Designing a minibinder for a Cellvibrionales oxidoreductase

How can one small protein satisfy a surface that mixes oily side chains, charged groups and glycine-rich loops? Covering the oily parts releases water, but any polar group buried along the way needs a new partner. That is the problem posed by this SDR family NAD(P)-dependent oxidoreductase from Cellvibrionales.

Target sequence: MLDNSGNAIVLGAGGAIGQAIVKNLLEDQRIAQVVAVSRSSAKIQHPRLNWIQTQYDETSMAGVTESLSDLSGSFVKVSICHGILHDDHMFPEKRMEDMSVEMLQAIFHANTVVPSLWLKLLRKILTGPNPCKVACFSARVGSTGDNRLGGWYSYRASKAALNSLMKTFSIEYARRAKNVKLIAFHPGTVNSAMSKPFHATVPEGKLFEPDFVAECLSEVMDKMHVDGQLSYVDYAGKPIPW

Starting binder, 76 residues: HRMTEQELDDLFFKIWDRMKARLKATGKNTLADMFQTFYDIMQEEAKKLSPEQRKQFEKFVYEMMLPLLEAAYDGD

This is the structural model for those sequences.
């Protein structure tokens, strides 16, 4: 039954979580086409998949959204999976002296600016008659109310700023794209090779595979209702305090 | 005896500082290098603790490192 079918977009598709989300969507019979956007060349080949390689400057990103104009109003799920802690030449900040202009700017660009530019650029092609769920990967550390231990200056700030921008976007989307539900999504702790030495310290049942996170996201999106508000939730759909 | 919050914090930052020095000395600079180096130094320091203190400290380290662990996925 394709009359309730729609299309999906995965932005930041080149990483392990992004690829898992693409695969999850391709397995969903309700999804007609998946558009995957990445700085990387295609990681997955599939007849229902359109993989777009791009840089994340605003001109290139605008080109991507313009290329999707013929699909305007057809998108039912959008996942924005961008995020980094640092690049290869900067260390995470545990002391205030570790904070640098270079680190702060780089982390804000990746974690705040790029996702926000997508939200700005996507509105025109997401507006339509059918519900559209937009999840942007945020983090529990974006919650100022939950910050007990400090540290990680650029990362915490970048996610808090993203949450603030998403809230502001949600107010305008409620007027200009009434079919869109915005979700700030915290994926939990995901298994990666880089953090392997610490995996034994993660409490049992709290280290997630990318496929599990993709399933959690799918369930969260399916259960959410378009209500003109931003939901800030974890992988289980539980609210996170601001 | 149980460690105080200040003793736990001091030990964590001792390990953090040693990790940074070791990374600088070896020229290593990836996030994976940081995780491995911190863990190695943490294991060295944990040998100096009683079993109860080690359990307490390891829980504290997990809580302090949780934001980094949550951010340590292959992003794009």

Every structure and change in binding here comes from computation, with nothing measured. Each step mutates the best design so far, the incumbent.

Problem 1. Binder M42, in helix 2, has no steady target contact, while A71, in helix 3, rests on target Y155. Would a variant with M42Q and A71G be preferred over the starting design?

Solution. Yes, it is predicted to bind better and becomes the incumbent. Q42 grazes target F198, and G71 grazes L85 and Y155. Binder E70 gains contact with target G188, so perhaps glycine lets its neighbor settle, though neither mutation is tested alone.

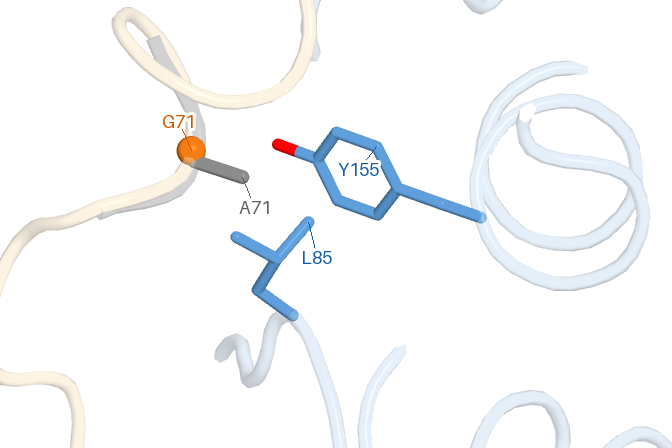
A71G beside target L85 and Y155, with the old side chain gray, the new orange and target residues blue. Dashes in these pictures mark polar contacts in a single prediction; the discussion ignores those that don't recur across predictions.

Problem 2. Binder L31 touches target L85, H86, P92 and M194; Y73 touches target I17; and D74 shares a backbone hydrogen bond with target A16. Would L31V, Y73M and D74E make binding worse or better?

Solution. Worse, by prediction, so the incumbent stays. M73 still meets target I17, but V31 loses L85, P92 and a backbone bond to H86, and E74 has no steady partner. Valine may be too short for this patch.

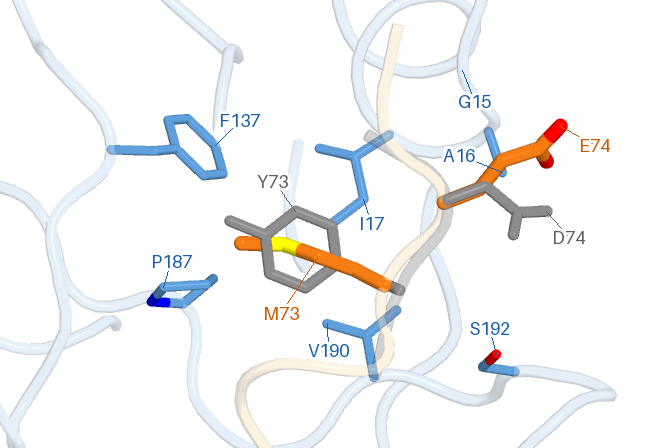
Y73M and D74E near target A16, I17 and V190.

Problem 3. Binder Q36 lies against target P197 and Y73 against target I17, while E70 hydrogen-bonds to target H186 and touches G188 and T189. Do Q36L, E70V and Y73M sacrifice binding strength?

Solution. Yes, predicted strength falls sharply, and the variant is dropped. M73 adds target P187 and V190, but L36 only brushes P197, and V70 keeps just a nonpolar contact with H186. The missing hydrogen bond is a plausible cost.

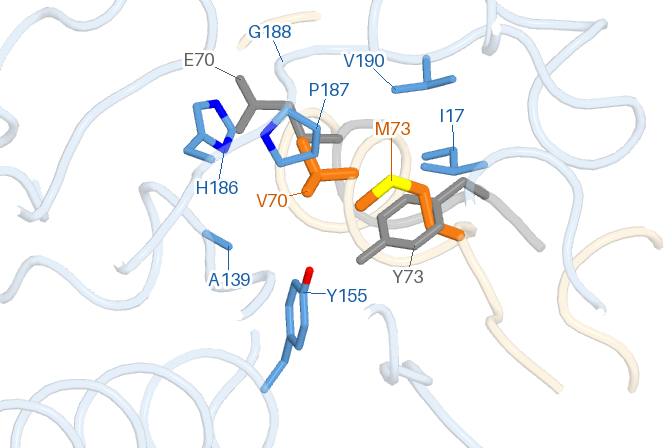
Y73M and E70V near target I17, H186 and P187.

Problem 4. Binder N29 and E70 hydrogen-bond to target H89 and H186 respectively, and L31 sits among target L85, H86, P92 and M194. True or false: with N29L, L31Y and E70T, the design no longer binds as well as the incumbent.

Solution. True, it is expected to bind far less well and is discarded. Both hydrogen bonds vanish, L29 meets target F91, and Y31 loses L85 and H86. Lost polar pairing and an awkwardly large ring may both contribute.

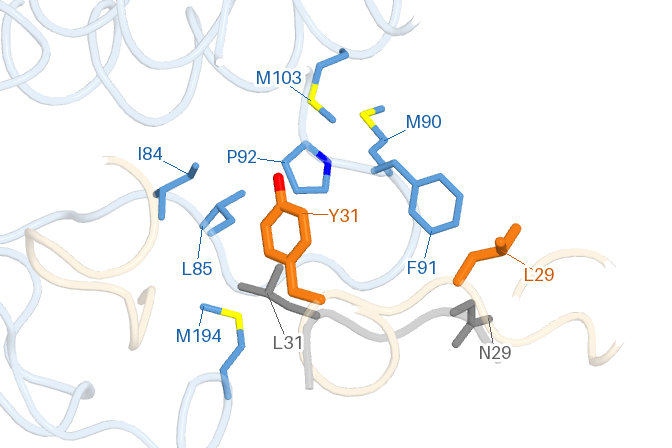
L31Y and N29L near target F91, P92 and M194.

Problem 5. Binder F12 leans on target K94, Q36 on P197, and Y39 on P197 and F198. If the binder carried F12E, Q36V and Y39M, would binding get stronger?

Solution. No, it is predicted to weaken, and the incumbent stands. All three positions keep their partners, and E12 adds a salt bridge to target K94, although binder M64 loses contact with that lysine. The contacts offer no clear explanation.

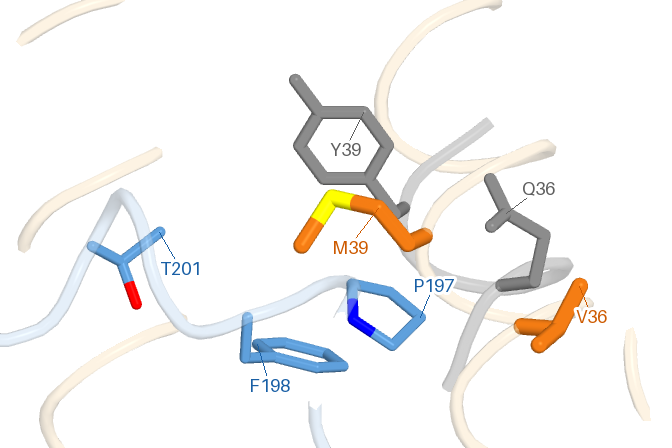
Y39M and Q36V near target P197, F198 and T201.

Problem 6. Binder F13 covers target K94 and R95; F35 covers M194, S195 and F198; and Y62 covers T201, V202 and P203. Would F13H, F35I and Y62W be preferred over the incumbent?

Solution. No, the incumbent stays, with far better computed binding. H13 hydrogen-bonds to target R95, I35 trades S195 for P197, and W62 loses T201. Binder E70 and D74 also lose contacts, suggesting that the new shapes disturb the wider fit.

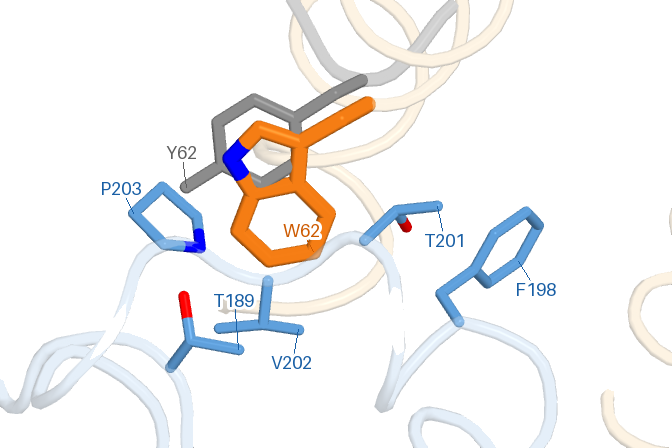
Y62W near target T201, V202 and P203.

Problem 7. Binder D17 forms a salt bridge with target R95, and Y39 rests on target P197 and F198. The binder's terminal D76 hydrogen-bonds to target G14, S38, Y56 and H82. Would D17I, Y39N and D76R make binding worse or better?

Solution. Better, by prediction, and all three are carried forward. Binder I17 has no steady contact, N39 only skims its partners, and R76 makes just a backbone bond to target Y56. However, binder E5 now pairs with target R148, and D9 with K94 and R95. These new salt bridges may outweigh the losses.

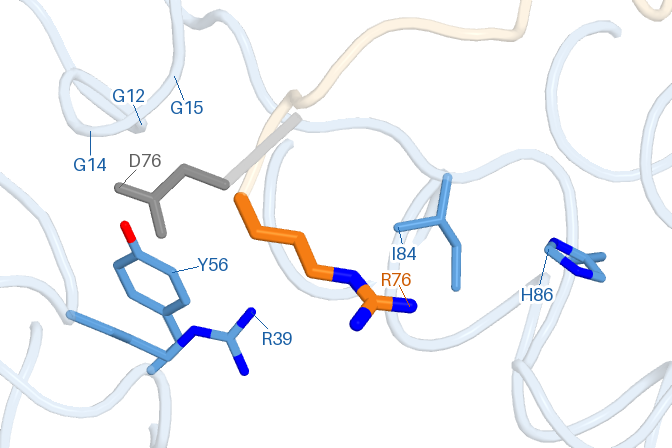
D76R near target G14, R39 and Y56.

Problem 8. Binder F13 lies on target K94 and R95, L69 touches target F198, and R76 bonds through its backbone to target Y56. Do F13D, L69F and R76D sacrifice binding strength?

Solution. No, predicted strength is about the same, which leaves the incumbent in place. D13 pairs with target K94 and R95, F69 adds S195, and D76 regains several hydrogen bonds. Binder D9 and D10 lose salt bridges to target R95, so gains and losses may cancel.

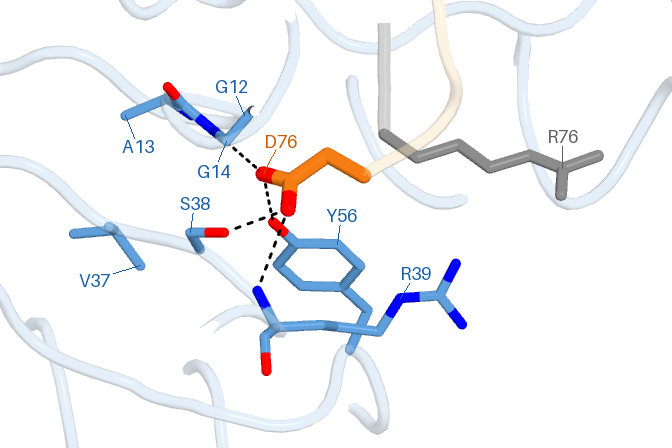
R76D near target G14, S38, R39 and Y56.

Problem 9. In helix 3, binder M64 nestles against target K94, L149 and W152, and P67 against V141 and W152. With M64S and P67D, would binding get stronger?

Solution. No, modelled binding weakens greatly, and neither is kept. S64 retains only a backbone bond to target W152, while D67 exchanges its partners for a salt bridge with target R156. One charge pair probably cannot repay the lost nonpolar cover.

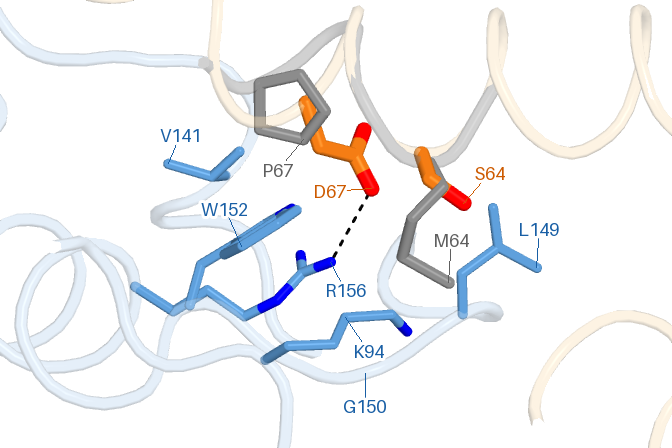
P67D and M64S near target L149, W152 and R156.

Problem 10. Binder F13 touches target K94 and R95, N39 skims target P197 and F198, and R76 has its backbone bond to target Y56. Would F13N, N39Y and R76D be preferred over the incumbent?

Solution. Yes, this variant is predicted to bind better and takes over. N13 hydrogen-bonds to target K94, and Y39 settles back onto P197 and F198. D76 regains its hydrogen bonds and forms a salt bridge with target R39. These gains may work together, since the previous set containing R76D brings no net improvement.

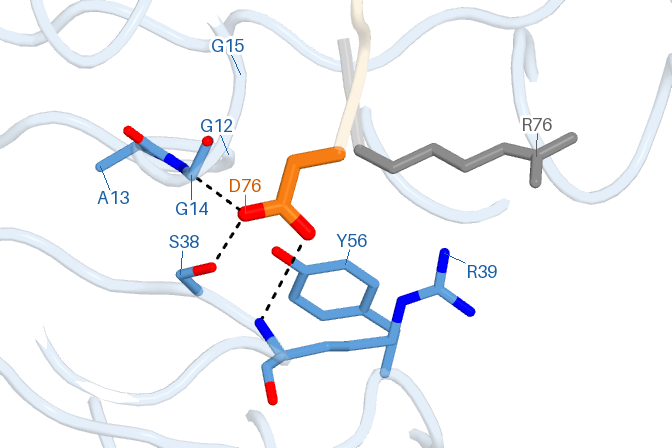
R76D near target A13, G14, S38, R39 and Y56.

Problem 11. Binder L31 and L68 share target L85 and P92, also touching M194 and W152 respectively, and E70 hydrogen-bonds to target H186. Would L31Q, L68F and E70D make binding worse or better?

Solution. Much worse, by prediction, so the incumbent stays. Yet Q31 bonds to the backbone of target M90, F68 adds I84, Y155 and M194, and D70 bonds to both H186 and T189. The contacts explain this poorly, though losing both leucines' hold on target L85 may matter.

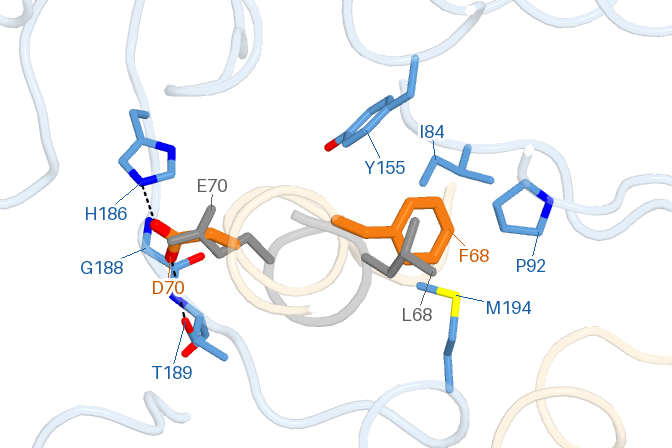
E70D and L68F near target P92, Y155, H186 and T189.

Problem 12. Binder N13 meets target K94 and R95; M64 lies against K94, L149 and W152; and G71 grazes L85 and Y155. Do N13D, M64R and G71S sacrifice binding strength?

Solution. Yes, the computed loss is large, and none is kept. D13 pairs with target K94, and S71 touches I84. R64 keeps target L149 and the backbone bond to W152, but no longer nestles against K94 or W152. A positive charge may be unwelcome beside that lysine, though the other mutations could contribute.

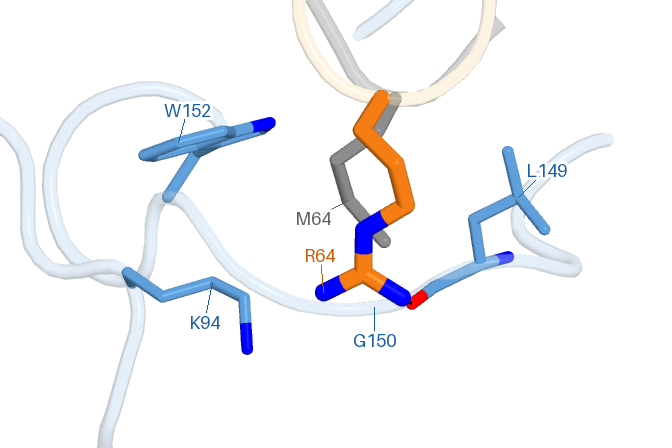
M64R near target K94, L149 and W152.

Problem 13. Binder N13 hydrogen-bonds to target K94 and touches R95, while F60 brushes target L149. True or false: with N13D and F60Y, the design no longer binds as well as the incumbent.

Solution. False; it is expected to bind about as well, and the incumbent remains. D13 forms salt bridges with target K94 and R95, and Y60 sits more firmly on L149. The cost of stripping water from the charges may offset their attraction.

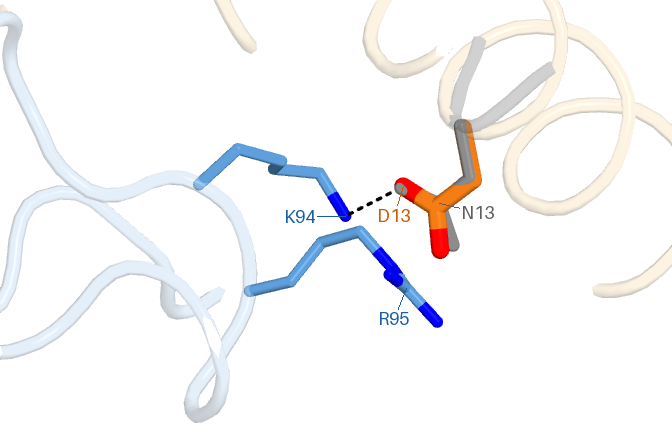
N13D beside target K94 and R95.

Problem 14. Binder K28 grazes target F91; L68 contacts L85, P92 and W152; and G75 lightly meets G15 and G83. If the binder carried K28S, L68Y and G75H, would binding get stronger?

Solution. No, it is predicted to weaken, and the variant is set aside. S28 has no steady partner, Y68 trades target L85 for I84, and H75 meets G83, I84 and H86. Binder F12 and M64 both lose packing against target W152, so the added bulk may displace neighbors.

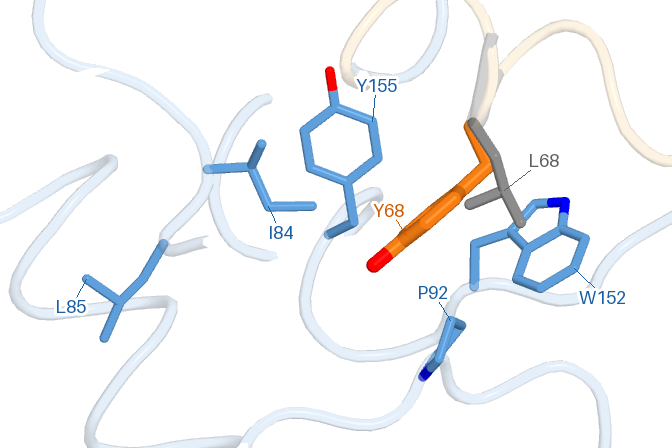
L68Y near target I84, L85, P92 and W152.

Problem 15. Binder N13 engages target K94 and R95, and E63 forms a salt bridge with target R148. Would N13D and E63D be preferred over the incumbent?

Solution. No; neither design has a predicted edge, so the incumbent holds. D13 again pairs with target K94 and R95, while the shorter D63 loses R148 and merely brushes L149. The changes may cancel, or each may matter little.

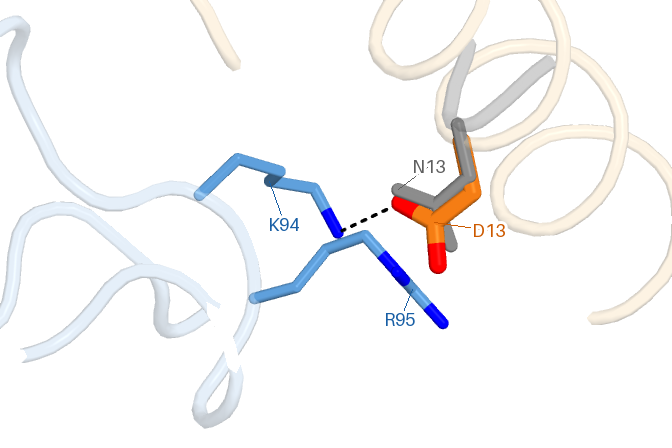
N13D next to target K94 and R95.

The best design overall comes from step 10. It differs from the start by F13N, D17I, M42Q and A71G, and is predicted to bind far better, with a confidently modelled interface.

Final sequence: HRMTEQELDDLFNKIWIRMKARLKATGKNTLADMFQTFYDIQQEEAKKLSPEQRKQFEKFVYEMMLPLLEGAYDGD

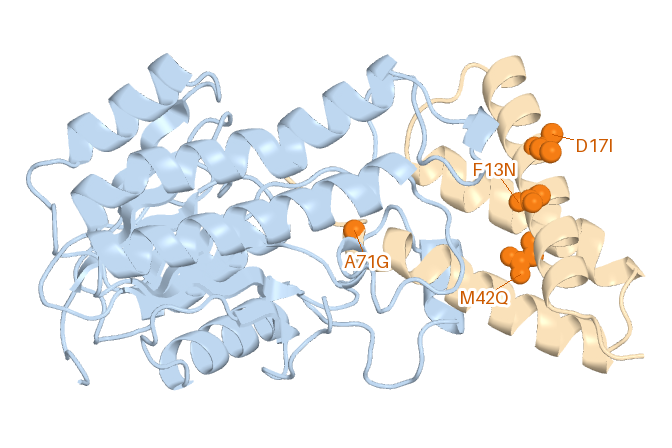
The final complex, with the target pale blue, the binder pale orange and side chains that differ from the start as orange spheres.

What, then, does this target want? Because mutations always come in groups, each positional preference is an inference. The predictions favor flexible nonpolar side chains in the middle of the interface: binder L31 and L68 on target L85 and P92, and binder M64, alongside P67, around target W152. Binder F35, Y39 and Y62 supply aromatic cover along the target stretch from M194 to P203, and the favored design has glycine at binder position 71.

Among polar contacts, the predictions favor binder E70 against target H186, since every set replacing it fares far worse. Binder E5, D9 and E63 meet the target's K94 and R148, while position 13 appears to accept asparagine or aspartate. Binder D76 fits the target's glycine-rich loop and R39, although one improved design does without it.

The predictions discourage shortening or removing the acid at binder position 70, putting polar or charged residues at 64 and 67, placing rings at 68, and replacing leucine at 31. They also give no assurance that an extra salt bridge or a longer list of contacts makes a better binder.